# A nanobody against a PIN-family toxin from Mucilaginibacter

The target was a putative PIN-family toxin component of a toxin-antitoxin system from Mucilaginibacter, and the binder was a 120-residue nanobody. All structures and outcomes here were predicted by computation, and none was measured.

Target sequence: MTIVLDCNIWLSLAISRQTNFLYQLQKSGINVATCQDLFEELSNVLSRSKFKKYFSDVDIKNLLDIYNLITNTYHISKIERVVSDKKDNYLFALSKMAKADYFITGDKLLLQVNKYELTLMVTLSDFKKIVAANF

Starting design: DVQLVESGGGLVQPGGSLRLSCAASGDIFFILEMGWYRQAPGKQRELVATITYGGSIDYADSVKGRFTISRDNAKNTVYLQMNSLRPEDTAVYYCNAEQLEYSDEIEEYWGQGTLVTVSS

Here is the predicted structure of the unmutated complex.
């Protein structure tokens, strides 16, 4: 099973103290795909002053350590326009390159798309149910 | 878009109690923080209490020991238990929420307010 986690899914799991779920993905042999654009977005968000209220320096280090431990990096050479929001298009390119089964997002517009190529758009809640049923 | 709906306001005698609630609905992804603010006539809006998703709480000094904030993350609802109410607690109480948007921005939302009157 191959998945892509949207940047805000990484953030939500960290803030909600659910980082054990990320370790569960690795232990289950789930391939968590990433790319340089996703790492740069995550790192940029974690550095913003408005997020410091929710993330200590220790929280940031722990999240990035988990990210580096569990993810496999893909090189994205071409980004096609799938949606109008430019930052979402690299996630579609990543999903296609990695042949992801699931793209986990909170974005209601992406969830309404439902499927891109072989990839299903799902919420974190629905994905947790999928993991519980299969692993 | 997110809507906040307050309830539980009313008229109460000094020393009495009220419980306010506020439910968030609409385009909810992840509500980082919820809180209560109040505005008395002719005064600036002031913080009463805030609570984060993880349970970190901040109270205004004027309400410490009398008010208790709590939150149900599953229902996206915040509560304010107000005990030992005083005439100076009379105000319109506003619900506030800060949400992590799917754009990785934090956006702030306000309710319409609920009136609390503490009078003999």
């Amino acid at each position: 099973m191959t998945i892509v986690l949207d940047c805000n899914i990484w953030l939500s799991l960290a803030i909600s103290r659910q980082t054990n779920f990320l370790y569960q993905l690795q232990k289950s042999g789930i391939n968590v795909a990433t790319c340089q654009d996703l790492f740069e977005e995550l790192s940029n968000v974690l550095s913003r002053s408005k997020f410091k209220k929710y993330f200590s320096d220790v929280d940031i280090k722990n999240l990035l350590d988990i990210y580096n431990l569990i993810t496999n990096t893909y090189h994205i050479s071409k980004i096609e326009r799938v949606v109008s929001d430019k930052k979402d298009n690299y996630l579609f390119a990543l999903s296609k390159m990695a042949k992801a089964d699931y793209f986990i997002t909170g974005d209601k517009l992406l969830l309404q798309v439902n499927k891109y190529e072989l990839t299903l758009m799902v919420t974190l809640s629905d994905f947790k149910k999928i993991v519980a049923a299969n692993f | 878009d997110v809507q906040l709906v307050e309830s539980g306001g009313g008229l109460v005698q000094p020393g009495g109690s009220l419980r306010l609630s506020c439910a968030a609905s609409g385009d909810i992804f992840f509500i980082l923080e919820m809180g209560w603010y109040r505005q008395a006539p002719g005064k600036q809006r002031e913080l009463v209490a805030t609570i984060t998703y993880g349970g970190s709480i901040d109270y205004a000094d004027s309400v410490k020991g009398r008010f208790t904030i709590s939150r149900d993350n599953a229902k996206n609802t915040v509560y304010l238990q107000m005990n030992s109410l005083r005439p100076e607690d009379t105000a319109v109480y506003y619900c506030n929420a800060e949400q992590l948007e799917y754009s990785d921005e934090i956006e702030e939302y306000w309710g319409q307010g609920t009136l609390v009157t503490v009078s003999s």

Residues are numbered sequentially along each chain, not by an antibody scheme.

The starting design sat on a mostly helical surface. In CDR1, Asp27 formed a salt bridge with target Lys108 and Glu33 with target Lys53, while Phe29, Phe30 and Leu32 covered a stretch including target Asn8, Ser12, Ile15 and Tyr54. Tyr53 of CDR2 rested on target Ser16. CDR3 placed Leu100 against target Leu11 and Phe51, Asp104 beside target Cys7 and Val45, and Ile106 against target Lys50, Phe51 and Tyr54.

Each new design was made from the working design, the best so far, and compared with it.

## CDR1 and the CDR3 residues around target Asn8

Swapped into the starting design, F29L/E101K impaired predicted binding. Binder Phe29 had lain against target Asn8, Ile9 and Gly106, whereas Glu101 only grazed Asn8. The variant could not be placed reliably on the target, so its contacts could not be read. Either the smaller side chain or the reversed charge could have been responsible, and neither was kept.

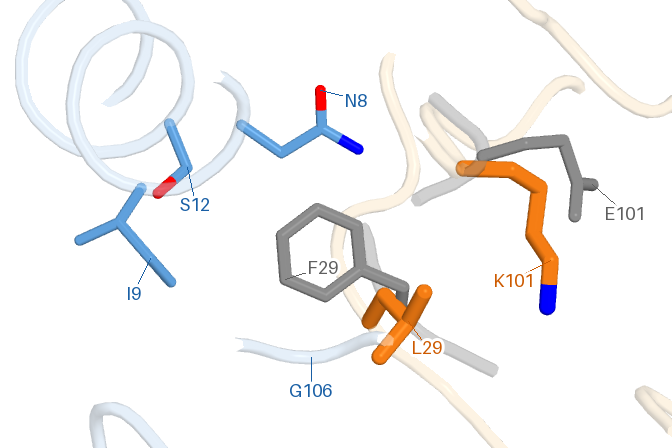
F29L/E101K near target Asn8, Ile9, Ser12 and Gly106, with old side chains in gray, new ones in orange and target residues in blue. The close-ups each come from a single predicted structure, whose polar contacts are dashed; the discussion ignores those that don't recur across predictions.

The L32P variant was computed to bind tighter than the working design. Binder Leu32 had touched target Ile15 and Tyr54. Proline kept only Tyr54, and binder Leu100 picked up target Ser12. Since proline restricts the backbone, the gain may have come from a better-set CDR1 loop more than from direct contact. L32P was carried forward.

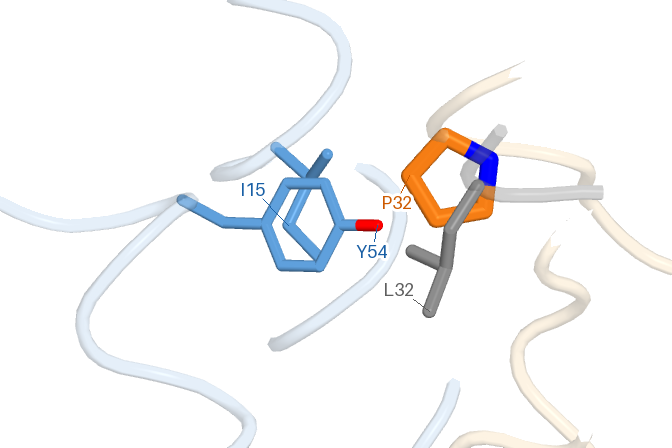
L32P beside target Ile15 and Tyr54.

E33T came out level with the working design in the prediction. Binder Glu33 had formed a salt bridge with target Lys53 and leaned on Tyr54, while threonine made a hydrogen bond to Tyr54 instead. The salt bridge therefore seemed replaceable, perhaps because surface charges are already well solvated by water. Glu33 stayed.

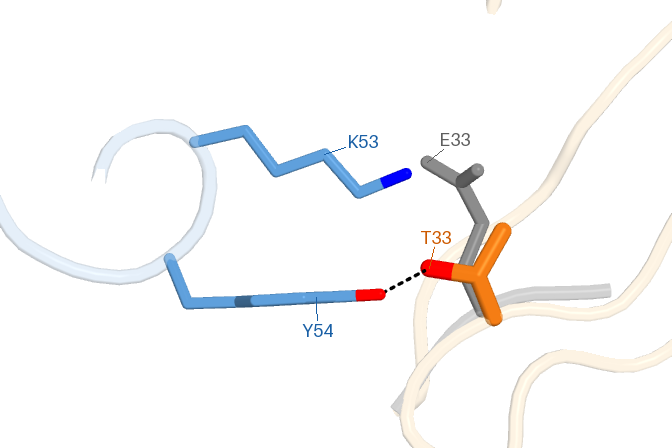
E33T beside target Lys53 and Tyr54.

Modeling suggested that, upon F29Y/E105M, the binder lost much of its affinity. Tyr29 held on to target Gly106 but gave up the phenylalanine's contacts with Asn8 and Ile9. In CDR3, Met105 only brushed target Arg48, with which the glutamate had formed a salt bridge. Both losses were plausible causes, and the pair was dropped.

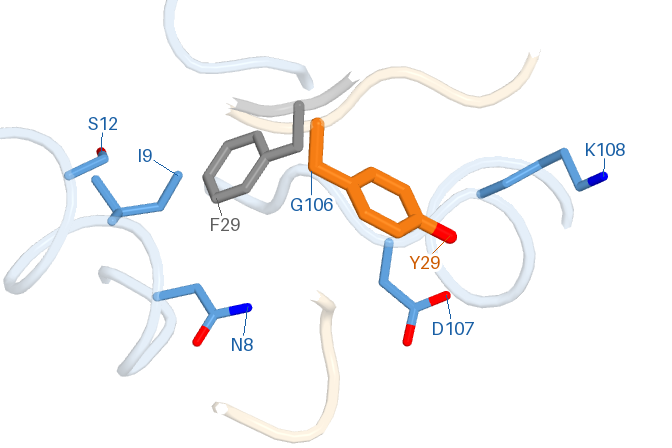
F29Y among target Asn8, Ile9, Ser12, Gly106, Asp107 and Lys108.

## CDR3 along the Asn8 helix, with partners in CDR1 and CDR2

The sequence containing Y102L/S103E was predicted to bind more loosely. Binder Leu102 still lay against target Asp107, but the backbone hydrogen bond from this position to target Asn8 disappeared. Glu103 came near target Arg48 and Lys87 without forming a salt bridge, so its charge apparently offered little in return. Neither substitution was kept.

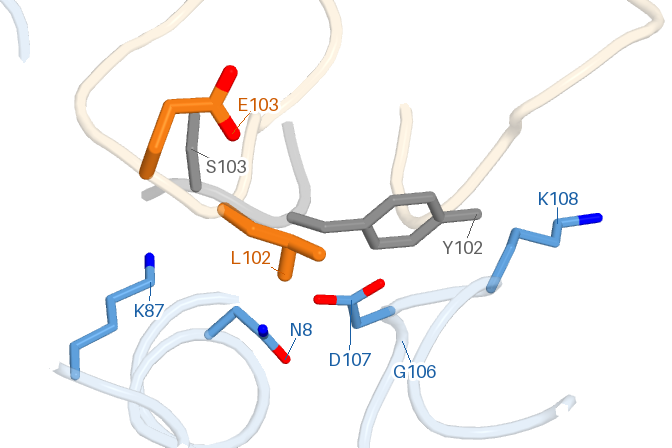
Y102L/S103E near target Asn8, Lys87, Gly106, Asp107 and Lys108.

With F30I/D104L, the binder was expected to bind more tightly. Ile30 covered target Ser12, Ile15 and Ser16, as the phenylalanine had. Binder Asp104 had made hydrogen bonds, but it sat among target Cys7, Leu11 and Val45, close to the like charge of Glu41. Leucine fitted against all of these and Asn8. Removing a charge from this largely nonpolar pocket was the likelier explanation, although neither substitution was tried alone. Both entered the working design.

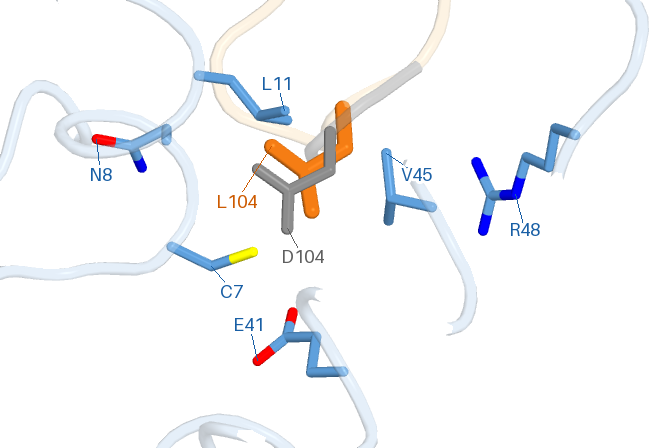
D104L among target Cys7, Asn8, Leu11, Glu41, Val45 and Arg48.

Introducing F29Y/L100Y sharply impaired predicted binding. Binder Tyr29 formed a hydrogen bond to target Ser12 but left Asn8 and Gly106. Tyr100 kept the leucine's contacts with target Leu11, Ile15 and Phe51 and added a hydrogen bond to the Asn8 backbone. Elsewhere, binder Asp27 lost its salt bridge, and Ile30 and Tyr53 came away from target Ile15. The larger side chains may have displaced neighboring loops, and the design was set aside.

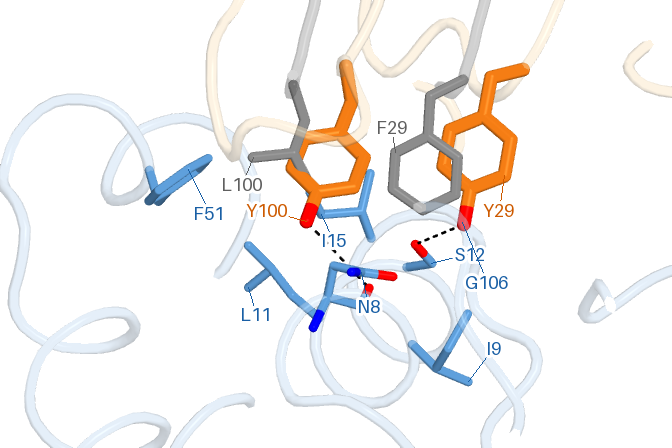
L100Y/F29Y among target Asn8, Ile9, Leu11, Ser12, Ile15, Phe51 and Gly106.

The Y53L/I106D variant was modeled as a far weaker binder than the working design. Binder Leu53 still touched target Ile15 and Ser16. Asp106 gained a salt bridge with target Lys50 but abandoned the isoleucine's contacts with Phe51 and Tyr54, and binder Glu33 lost its bridge to target Lys53. A charge beside those aromatic rings may have been costly, though the substitution in CDR2 could also have contributed. Both were discarded.

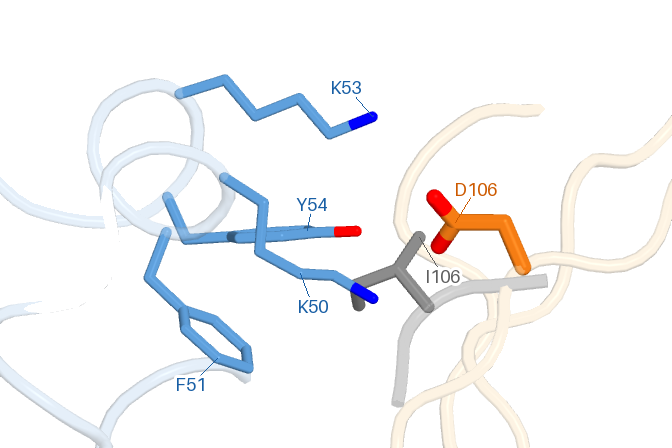
I106D beside target Lys50, Phe51, Lys53 and Tyr54.

P32I/L104I came out far behind the working design in the prediction. Binder Ile32 touched target Ile15 and Tyr54, as proline by then did, and Ile104 stayed in its pocket, trading target Glu41 for Phe51. However, binder Ile30 and Tyr53 both lost target Ile15. Side chains that branch next to the backbone may have shifted the loops despite their similar chemistry. The working design was unchanged.

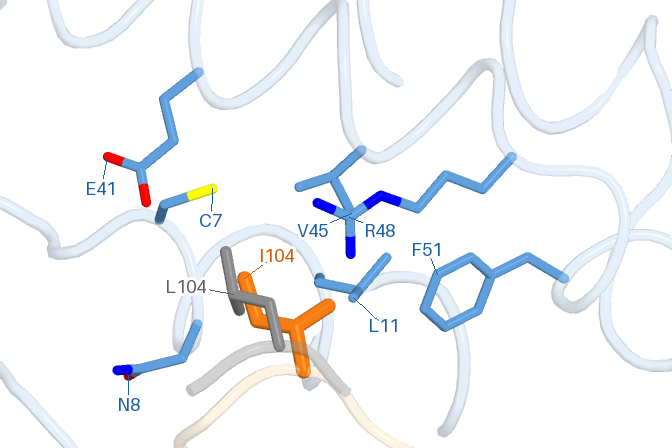
L104I among target Cys7, Asn8, Leu11, Glu41, Val45, Arg48 and Phe51.

## Around target Ile15, Lys108 and the Leu11 patch

Modeling indicated a large loss of affinity upon D27W/P32L. Binder Trp27 lay against target Lys108 but could not replace the aspartate's salt bridge. Leu32 reached the same target residues as proline, yet binder Glu98 lost a salt bridge to target Lys53 and Tyr102 lost its hydrogen bond to Asn8. Position 32 had already fared less well with leucine, so Trp27 was probably not the only cause. Neither was retained.

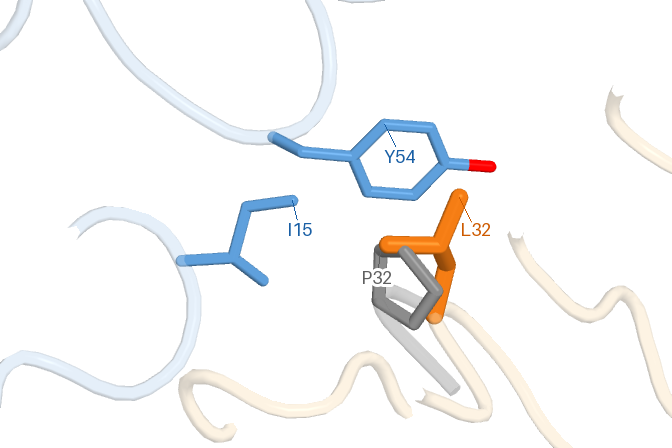
P32L beside target Ile15 and Tyr54.

The sequence containing F29S/Y53G bound far more loosely in the prediction. Binder Phe29 had covered target Asn8, Ser12 and Gly106, and Tyr53 had covered Ile15 and Ser16. Serine and glycine offer little surface in place of those rings, which may explain why no dependable complex emerged. Both aromatic residues stayed.

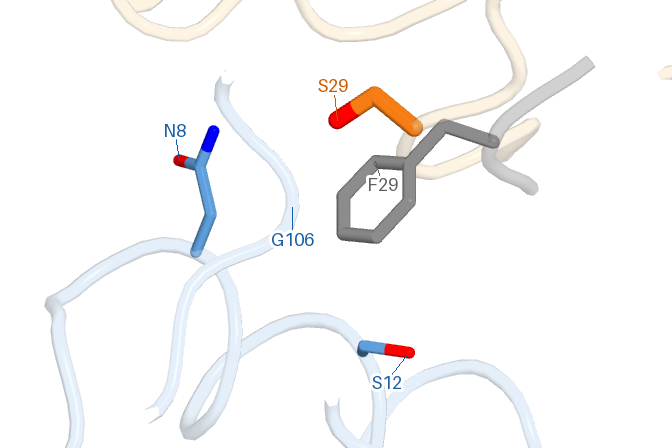
F29S near target Asn8, Ser12 and Gly106.

With L100H, the binder was expected to bind much less tightly. Binder Leu100 had nestled against target Leu11, Ile15 and Phe51, and the histidine variant had no trustworthy placement. This lone substitution suggested that the hydrophobic patch tolerated a polar ring poorly, consistent with the earlier design containing Tyr100. Leucine was retained.

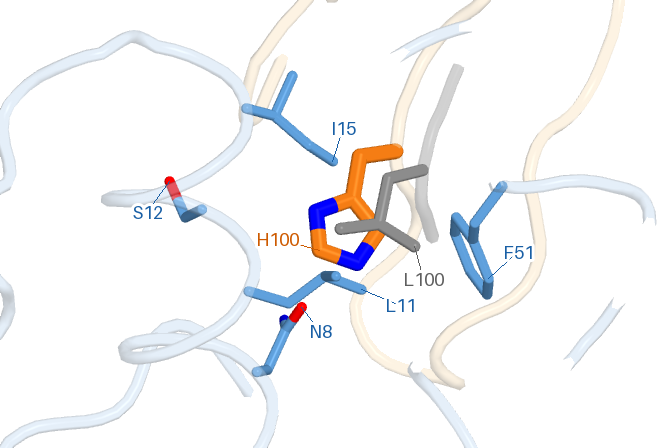
L100H near target Asn8, Leu11, Ser12, Ile15 and Phe51.

Swapped into the working design, Y102K/L104Y greatly impaired predicted binding. Binder Lys102 formed salt bridges with target Asp85, Asp88 and Asp107, and Tyr104 made a hydrogen bond to Glu41. Against that, position 102 lost its backbone bond to target Asn8, and binder Glu105 lost its bridge to Arg48. The new polar contacts apparently did not pay for the disturbed fit, and the pair was dropped.

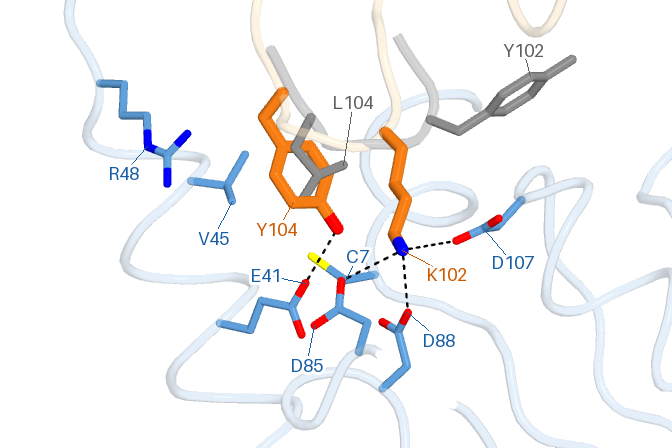
L104Y/Y102K among target Cys7, Glu41, Val45, Arg48, Asp85, Asp88 and Asp107.

The D27Y/P32V variant was computed to bind far more weakly. Binder Tyr27 rested on target Lys108 without a salt bridge, and Val32 reproduced proline's contacts with Ile15 and Tyr54, while binder Ile30 slipped off target Ser12. Loss of the charge pair and loss of proline's backbone restraint were both possible reasons. Asp27 and Pro32 remained.

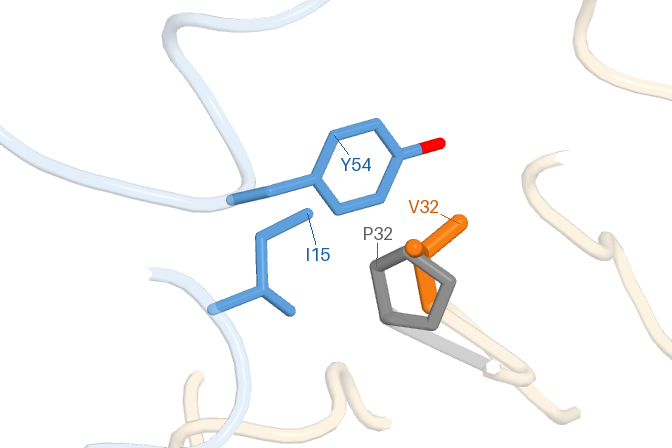
P32V beside target Ile15 and Tyr54.

Y53H was predicted to come out level with the working design. Histidine at this CDR2 position lay against target Ile15 and Ser16, just as tyrosine had. A smaller, more polar ring seemed sufficient at this partly polar spot. With no clear gain, Tyr53 stayed.

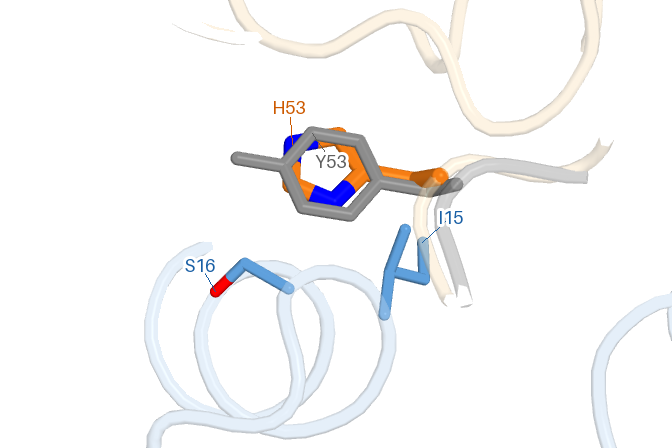
Y53H beside target Ile15 and Ser16.

Modeling suggested that D27Q/F29M cost the binder a great deal of affinity. Neutral Gln27 only skimmed target Lys108, and Met29 found no lasting contact where phenylalanine had covered Asn8, Ser12 and Gly106. Binder Tyr102 also lost its hydrogen bond to target Asn8. This end of CDR1 appeared to have lost its hold, and neither substitution was kept.

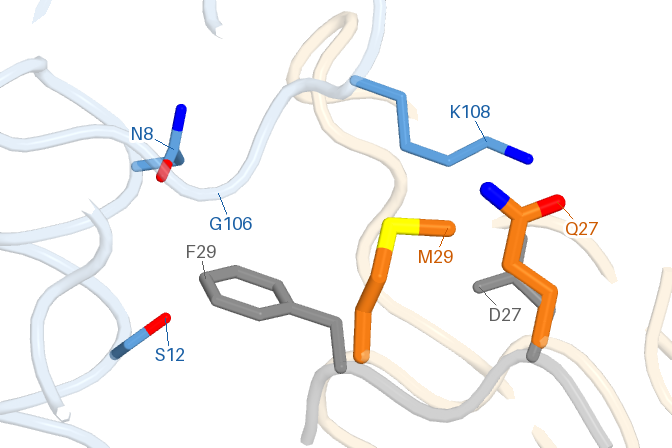
F29M/D27Q near target Asn8, Ser12, Gly106 and Lys108.

## Target Tyr54, Arg48 and the CDR3 turn

The sequence containing E33L/I106N was predicted to bind more tightly. Binder Leu33 exchanged the salt bridge with target Lys53 for nonpolar contact with Lys53 and Tyr54. Asn106 gave up target Phe51 but stayed against Lys50 and formed hydrogen bonds to Arg48 and Tyr54. Binder Thr52 also reached Tyr54, while Glu105 lost its bridge to Arg48. Closer engagement of Tyr54 may have outweighed the lost charge pairs, though the credit could not be divided. Both substitutions were carried forward.

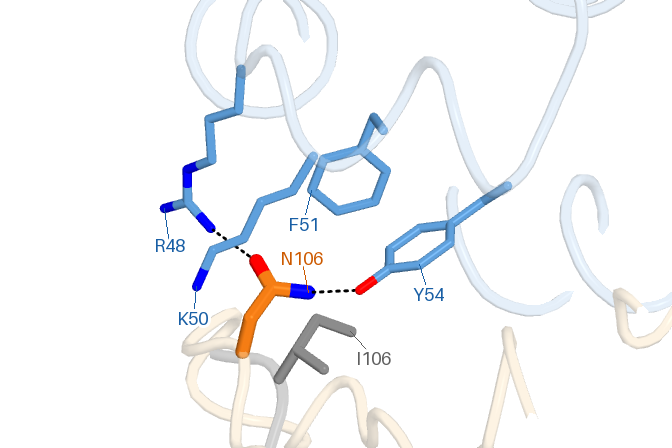
I106N beside target Arg48, Lys50, Phe51 and Tyr54.

With Y102F/S103P, the binder was expected to bind far less tightly. Binder Phe102 stayed against target Gly106 and Asp107 but lost the backbone hydrogen bond to Asn8, which binder Glu101 took up. Pro103, like the serine, made only glancing contact. Binder Leu104 and Asn106 both lost hydrogen bonds to target Arg48, suggesting a reshaped CDR3, possibly owing to the proline. The pair was not kept.

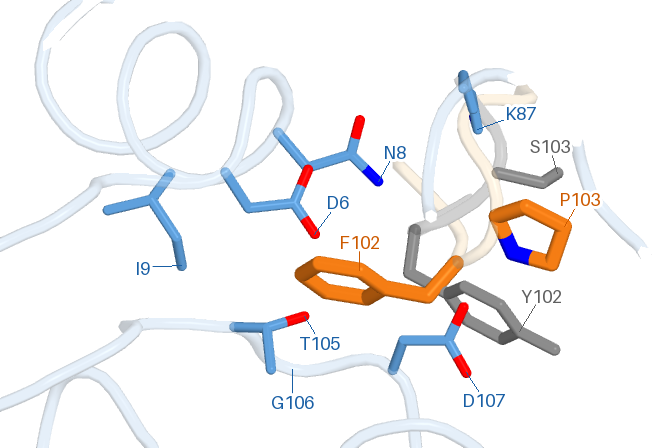
Y102F/S103P near target Asp6, Asn8, Ile9, Lys87, Thr105, Gly106 and Asp107.

## The final design and the target's preferences

The best design overall carried F30I/L32P/E33L/D104L/I106N. Its predicted binding was far better than that of the starting design, and its interface was modeled with confidence.

Final design: DVQLVESGGGLVQPGGSLRLSCAASGDIFIIPLMGWYRQAPGKQRELVATITYGGSIDYADSVKGRFTISRDNAKNTVYLQMNSLRPEDTAVYYCNAEQLEYSLENEEYWGQGTLVTVSS

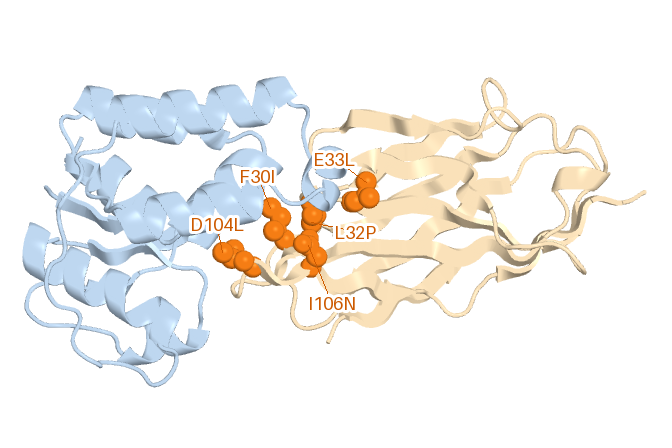
The whole final complex, with the target in pale blue, the binder in pale orange and side chains that differ from the start as orange spheres.

The predictions favored a nonpolar core, with binder Leu100 against target Leu11 and Phe51, and Leu104 in the pocket lined by Cys7, Leu11 and Val45. They favored proline at binder position 32, beside target Ile15 and Tyr54. Only Pro32 and Leu100 were supported by single substitutions, so the case for Leu104 rested on pairs.

Around that core, the predictions favored keeping binder Asp27 opposite target Lys108, Phe29 over Asn8 and Gly106, and Tyr102 with its backbone bond to Asn8. Every design that replaced one of these fell behind, though always with a second substitution present. Near target Tyr54, the uncharged pair Leu33 and Asn106 was preferred. Against target Ile15, isoleucine served at binder position 30, and either tyrosine or histidine at 53.

The predictions argued against polar rings at binder position 100 and, less directly, against aspartate at 104 or 106, isoleucine or tyrosine at 104, and proline at 103. They did not favor adding salt bridges or hydrogen bonds at the expense of the existing fit.